User: I have two sequences, a target and a nanobody (VHH) that serves as the starting design. The target is an LpdD-like chaperone-like domain-containing protein from Candidatus Methanosuratincola, possibly one domain of it.

Target: MGITASFGKGRYRIFAEAIQAGDGIIVYVGGGERPHIGGFSLSDPPASAVSFSIPLHKDFVVSHQVSEKVSRATGKRCLAVSGIHVENATKEEISMLVNNALACTDILIELMREAGLSSTASTSPTS

Starting nanobody: QVQLVESGGGPVEAGGSLRLSCAASGRTSSISNTAWFRQAPGKEREFLSVLTRRGLLLSIADSVKGRFTMSRDPAKITVYLQMNGLKPEDTAVYYCAAAHPLFYSEDYRESWFDDWGQGTQVTVSS

This is the structural model for those sequences.
């Protein structure tokens, strides 16, 4: 079973799940009113992420950032899939959804460290 | 098959303090989240706080933030709830609960926790 996080309320709620896939990580980040598969990105350190999106969706922007954050934090290849939708979302609402998705991602990273998944560095080293 | 036993409840005067303990036994290595809930007479169970296995605080309810502190024994088999500045409205049965999946949420629900203690009564007199 994967590690999960949610952040945000109502139509701005984002759900995320991280699954260990051998030496790599798969992350789904979805939510809003209609979770789906809108795009994906693959990060494989040290290479930059490669992204794909369904036309007219901006999900690859989120999945790009998610895959890079997770890959950097874990040192592992990360496939991030995103599907966040709010009907007729304003620019401000889109920004809120993206921020919630990144908050979920930061939480997942912390939980992955708690679960003993490998990491290159901790933000609070002591000696 | 995890057994949880709460202790440390009892009567206390308003403004006072109590420290609750939750001792876990059985398959404790399978626990990822440990939480405190409480249930006042005639009310639904209320989420208070949740820690991870290593003692990372994931959440604490606004109603008790600043007064209650959740912590874990370094041996990681006992968790505590330090309750300061107690008020009559804190009167309740306090429950320890454990969940196997590691998860974060802004709204923790009792249905996400599989193992529960019997509860310990806290009674705060005015």
């Amino acid at each position: 079973m994967g590690i999960t996080a949610s952040f945000g309320k109502g139509r701005y709620r984002i759900f995320a799940e991280a699954i260990q896939a051998g030496d790599g990580i798969i992350v789904y980040v979805g939510g809003g009113e209609r979770p789906h598969i809108g795009g994906f990105s693959l990060s494989d350190p040290p290479a930059s992420a490669v992204s794909f999106s369904i036309p007219l969706h901006k999900d690859f922007v989120v999945s790009h950032q998610v895959s890079e954050k997770v890959s950097r934090a874990t040192g592992k290849r990360c496939l991030a899939v995103s599907g966040i939708h709010v009907e007729n979302a304003t620019k401000e609402e889109i920004s809120m959804l993206v921020n919630n998705a990144l908050a979920c991602t930061d939480i997942l990273i912390e939980l992955m460290r708690e679960a003993g998944l490998s990491s290159t560095a901790s933000t609070s080293p002591t000696s | 098959q995890v057994q949880l036993v709460e202790s440390g409840g009892g009567p206390v005067e308003a403004g006072g303090s109590l420290r609750l303990s939750c001792a876990a036994s059985g398959r404790t290595s399978s626990i990822s989240n440990t939480a405190w809930f409480r249930q006042a007479p005639g009310k639904e169970r209320e989420f208070l706080s949740v820690l991870t296995r290593r003692g990372l605080l994931l959440s604490i309810a606004d109603s008790v933030k600043g007064r209650f502190t959740m912590s874990r024994d370094p041996a990681k088999i006992t968790v505590y709830l330090q309750m300061n500045g107690l008020k009559p409205e804190d009167t309740a049965v306090y429950y320890c609960a454990a969940a196997h999946p590691l998860f974060y949420s802004e709204d923790y629900r009792e249905s996400w926790f599989d193992d529960w203690g019997q509860g310990t009564q806290v009674t705060v007199s005015s």

Where does the nanobody sit?

Model: In the modelled complex, it covers the target's first strand, I3 to F7, and a helix running from about I107 to A115. Binder residues are counted straight along the chain, not by an antibody scheme. From CDR2, the side chain of T52 and the backbone of R54 hydrogen-bond to target E114. From CDR3, L102 packs on target I3, L111 and E114, and Y104 packs on A5 and I107. The backbones of L102 and Y104 also pair with the target strand, at T4 and at T4 and S6. The S105 side chain hydrogen-bonds to S6, while E106 lies on F7 and its side chain reaches the backbone of G8. The structures are computed, and so is every effect on binding: each is judged from how a structure prediction model scores the interface, not from a measurement.

User: Start with E106 in CDR3. What does E106Y do?

Model: E106Y is predicted to be deleterious, so the parent sequence stays as it is. In the parent, E106 packs on target F7 and its side chain hydrogen-bonds to the backbone of G8. The model can't place Y106 with confidence. A likely reason is that tyrosine gives up the compact, charged carboxylate that makes the G8 contact.

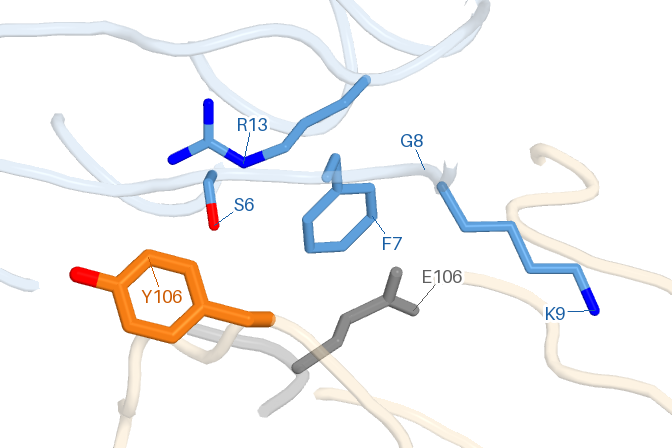
E106Y beside target residues S6, F7, G8, K9 and R13, with the old side chain in gray, the new one in orange and the target in blue. The close-ups each come from a single predicted structure, whose polar contacts are dashed; the text goes by what most predictions agree on, which may be fewer bonds.

User: And L102P, also in CDR3?

Model: Predicted affinity is lower with this substitution, and the parent sequence is kept. L102 packs on target I3, L111 and E114, and its backbone pairs with T4. P102 has no reliable placement in the model. Proline is smaller than leucine and stiffens the backbone, which probably suits neither job.

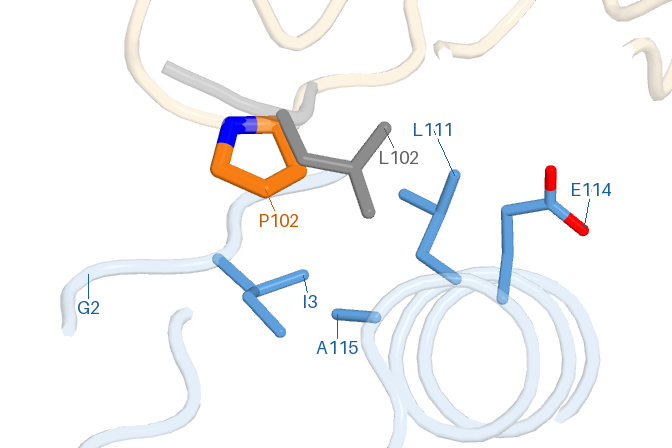
L102P beside target residues G2, I3, L111, E114 and A115.

User: L58 is at the far end of CDR2. How does L58I fare?

Model: L58I is predicted to be deleterious, and L58 remains. This is a subtle swap between two greasy side chains of equal size but different branching. L58 only grazes target L111 in the parent, and the position of I58 is uncertain. So slight a contact doesn't really explain the drop.

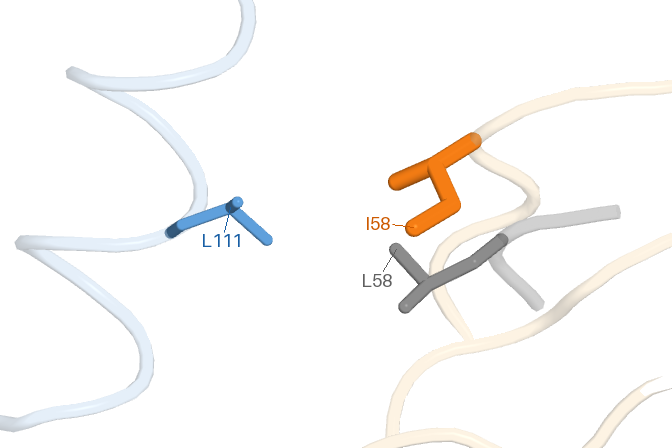
L58I beside target residue L111.

User: What about a design with two substitutions, T52R+L102Y?

Model: The pair is predicted to be deleterious, so neither change is carried forward. T52 hydrogen-bonds to target E114 and packs on it, while L102 fills the greasy patch by I3 and L111. Neither R52 nor Y102 is placed confidently. Arginine's positive charge might seem a good match for E114, yet it doesn't rescue the design. Both new side chains are much larger than the old ones, so crowding is a plausible cause, but the pair can't show which change does the harm.

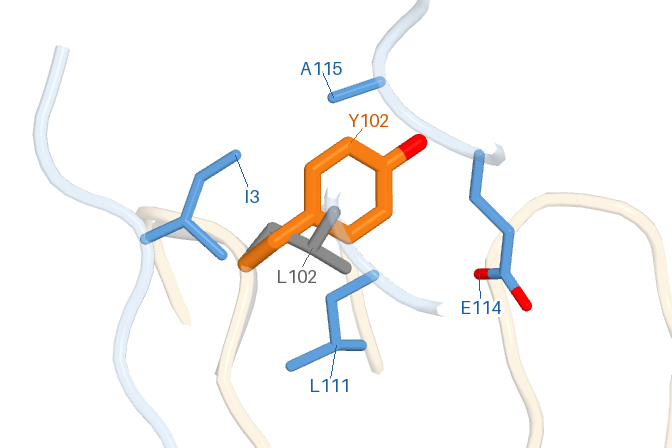
L102Y beside target residues I3, L111, E114 and A115.

User: Then T52S+Y104M, a gentler change in CDR2 with a larger one in CDR3?

Model: Predicted affinity is lower again, and the parent sequence stands. Serine keeps the hydroxyl of T52 and loses a methyl group. Methionine replaces the aromatic ring that Y104 lays on target A5 and I107. Neither new residue has a trustworthy pose. Losing the ring may well matter, though the design doesn't separate the two substitutions.

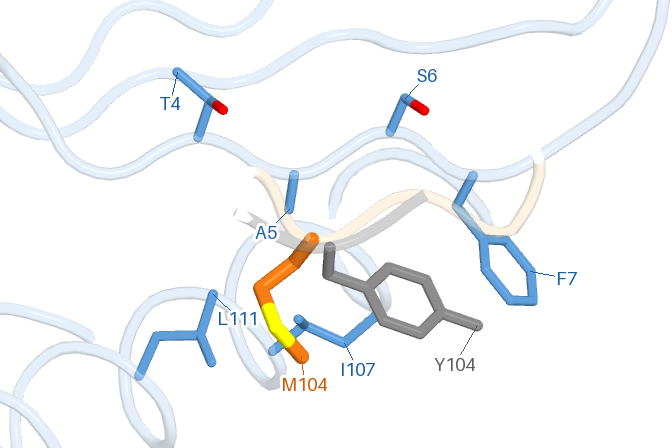
Y104M, laid onto the earlier design's pose, beside target residues T4, A5, S6, F7, I107 and L111.

User: F103 sits between L102 and Y104. What happens with F103V?

Model: F103V is predicted to be deleterious, and F103 is retained. The phenylalanine only skims target T4 and L111 in this parent, and V103 isn't confidently positioned. Valine is smaller and has no aromatic ring, so it probably covers less of the surface.

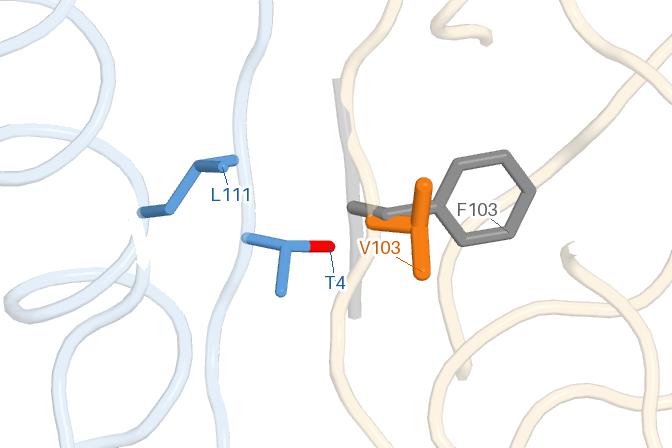
F103V beside target residues T4 and L111.

User: Next in the loop is S105. What about S105T?

Model: S105T is predicted to be beneficial, and T105 joins the parent sequence. The contacts give a mixed account. S105 hydrogen-bonds to target S6, whereas T105 merely comes near it. Elsewhere, the R54 side chain gains a hydrogen bond to the backbone of E114. Threonine keeps the hydroxyl and adds a methyl group, but the local contacts don't explain the gain.

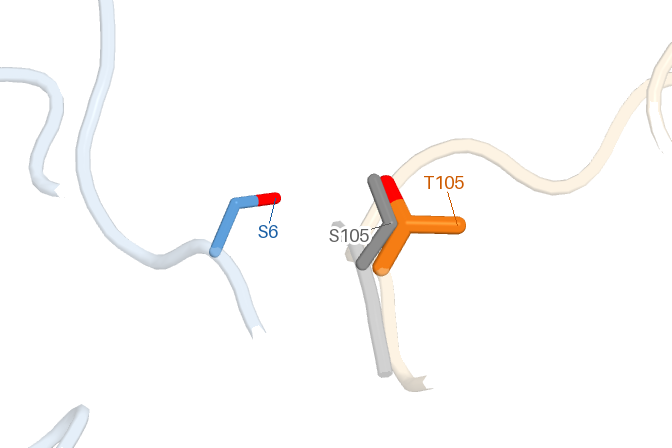
S105T beside target residue S6.

User: With T105 in place, how does R54G+Y104V do?

Model: It is predicted to be strongly deleterious, and the parent sequence is unchanged. R54 packs on target E114 and hydrogen-bonds to it through both backbone and side chain, while Y104 packs on A5 and I107 and pairs with the strand through its backbone. Neither G54 nor V104 is modelled confidently. Glycine has no side chain to offer E114, and valine has no ring to lay on A5 and I107. Both losses probably count, in unknown proportion.

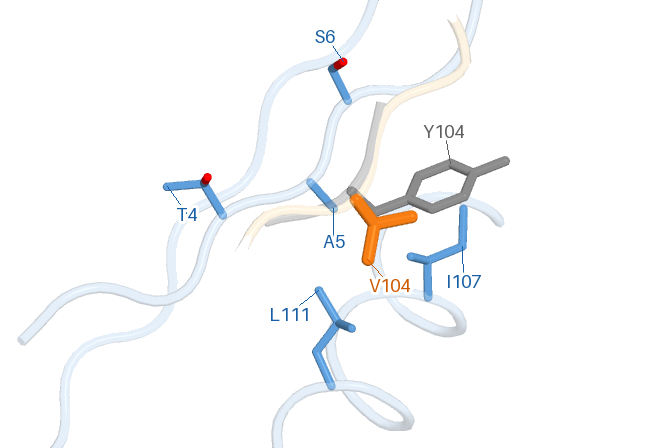
Y104V, laid onto the earlier design's pose, beside target residues T4, A5, S6, I107 and L111.

User: And R53T+L102P?

Model: Predicted affinity is much lower, so both parent residues stay. R53 only brushes target E114, whereas L102 packs on I3 and L111 and pairs with T4. The model is unsure of both replacements. L102P is also deleterious by itself in the starting design, so it probably contributes here, while the share due to R53T is unknown.

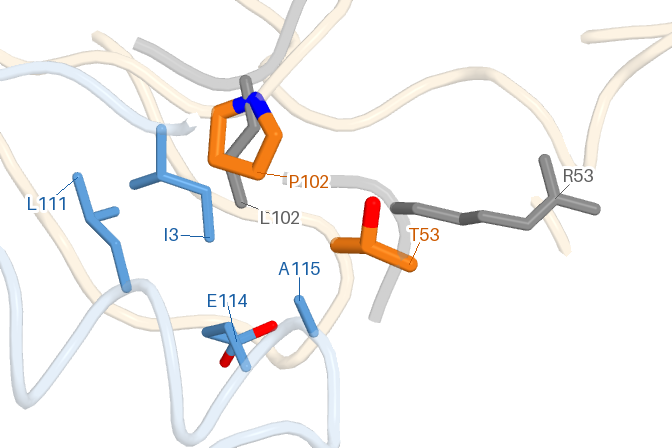
L102P and R53T beside target residues I3, L111, E114 and A115.

User: Does F103V look any different now that the parent carries T105?

Model: It is still predicted to be deleterious, this time strongly, and F103 stays. As before, the phenylalanine lightly touches target T4 and L111, and V103 lacks a dependable pose. The loss of size and aromaticity remains the likeliest reason, although such light contacts don't account for so large a drop.

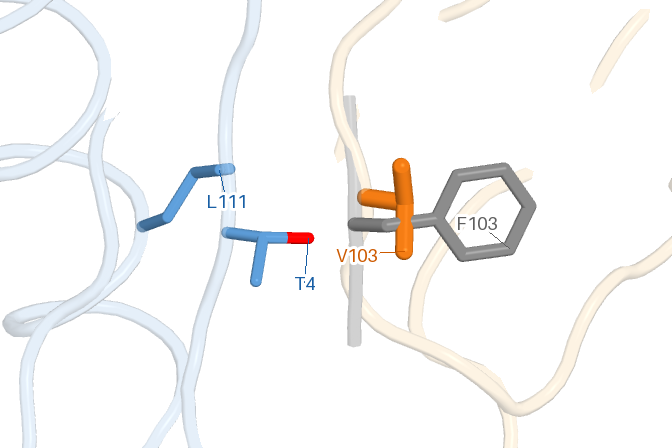
F103V, in the parent carrying T105, beside target residues T4 and L111.

User: What about L56K+W112L, one substitution in CDR2 and one late in CDR3?

Model: The pair is predicted to be beneficial, and both changes enter the parent sequence. L56 hardly meets target E110 and E114, but K56 packs on both and forms a salt bridge with E110. A positive charge facing two acidic residues is a sensible match. L58 now packs on L111 too, although R54 loses its hydrogen bonds to E114. Position 112 has no steady target contact before or after, so the contacts point to K56, but the share of W112L remains untested.

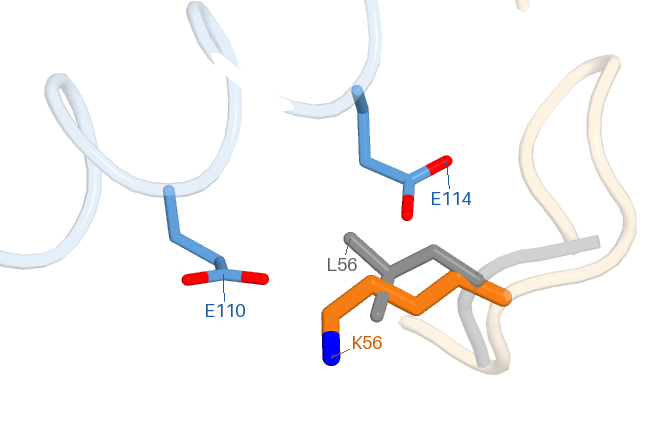
L56K beside target residues E110 and E114.

User: On that new parent, what does F103I+E106L do?

Model: Predicted affinity is much lower, and neither substitution is kept. F103 now packs on target T4, and E106 still packs on F7 and hydrogen-bonds to the backbone of G8. Both new side chains are poorly defined in the model. Isoleucine lacks the ring, and leucine can't make the hydrogen bond to G8. Either loss could hurt, and the design doesn't divide the blame.

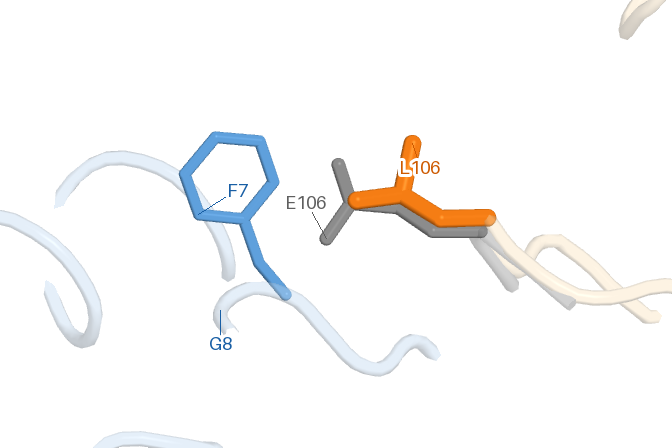
E106L, laid onto the earlier design's pose, beside target residues F7 and G8.

User: T34 is in CDR1, away from these contacts. And T34S?

Model: T34S is predicted to be neutral, so the parent sequence keeps T34. Neither residue has a steady contact with the target, and the change removes just one methyl group. The R54 side chain does regain its hydrogen bond to the backbone of E114, but with no clear benefit.

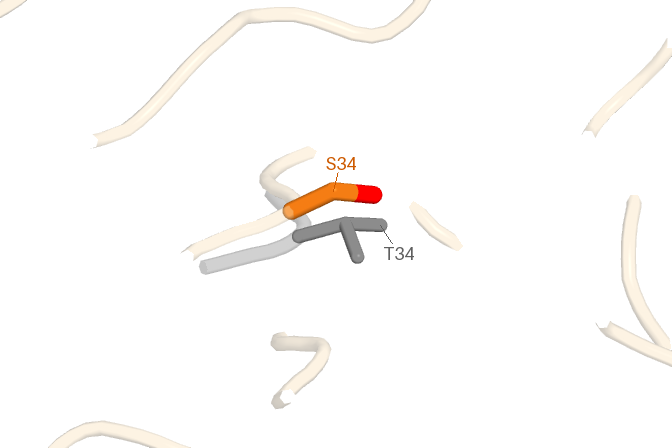
T34S in CDR1, with no target residue close enough to be drawn.

User: Back to position 106: what about E106P?

Model: E106P is predicted to be strongly deleterious, and E106 remains. The glutamate's packing on target F7 and its side-chain hydrogen bond to the backbone of G8 are both at stake, and P106 isn't placed with any confidence. Proline, like tyrosine and leucine at this position, has no carboxylate to replace that of glutamate.

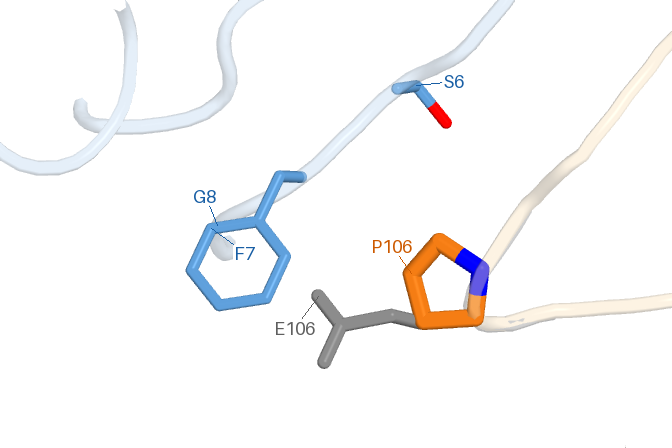
E106P, laid onto the earlier design's pose, beside target residues S6, F7 and G8.

User: And N33L+P101K, with one change in CDR1 and one at the start of CDR3?

Model: This pair is predicted to be beneficial, and both changes are carried forward. The contacts don't say why. Position 33 has no steady target contact with either residue, and P101 only glances off target G2, a touch that K101 doesn't keep. The effect may be indirect, and the two substitutions can't be told apart.

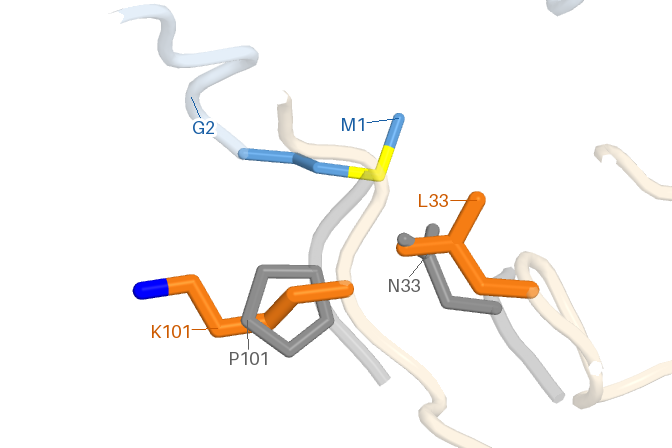
P101K and N33L beside target residues M1 and G2.

User: Which design is the overall best, then?

Model: It is the one that has just become the parent, with S105T, L56K+W112L and N33L+P101K all in place. Its predicted affinity is much higher than that of the starting design, though the model is only moderately confident in the interface.

Best design: QVQLVESGGGPVEAGGSLRLSCAASGRTSSISLTAWFRQAPGKEREFLSVLTRRGKLLSIADSVKGRFTMSRDPAKITVYLQMNGLKPEDTAVYYCAAAHKLFYTEDYRESLFDDWGQGTQVTVSS

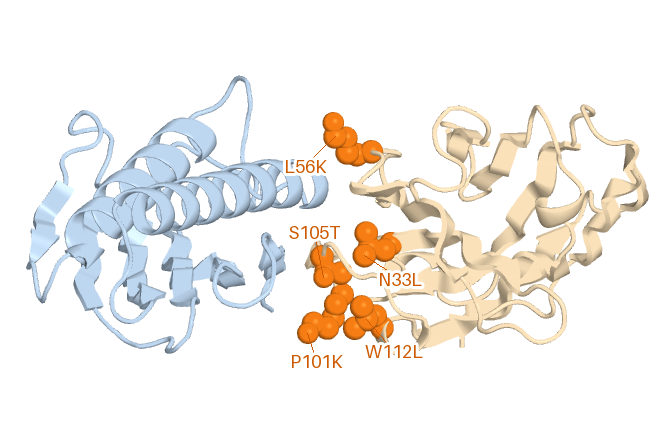
The whole final complex, with the target in pale blue, the binder in pale orange and the side chains that differ from the start as orange spheres.

User: So what does this target want from a binder?

Model: The predictions favor a CDR3 that runs along the target's first strand. Position 102 needs a leucine-like greasy side chain against I3, L111 and A115, since proline fails there twice and tyrosine fails within a pair. Position 103 favors the aromatic phenylalanine over valine and, in a pair, isoleucine. Tyrosine is the best choice seen at 104, over A5 and I107, although methionine and valine were each tried only alongside another change. Position 105 favors threonine over serine, and in the final model T105 does hydrogen-bond to S6. At 106, keep glutamate for F7 and the backbone of G8, and avoid tyrosine, proline and probably leucine.

CDR2 faces the acidic side of the helix. Lysine at 56 suits E110 and E114, though its benefit is predicted together with W112L. T52 and R54 both contact E114 and are best left alone, with the caveat that they were changed only in pairs. Keep leucine at 58, where even isoleucine is predicted to be worse. Changes away from the contacts can matter too, as N33L+P101K suggests, but the model gives no clear rule for choosing them.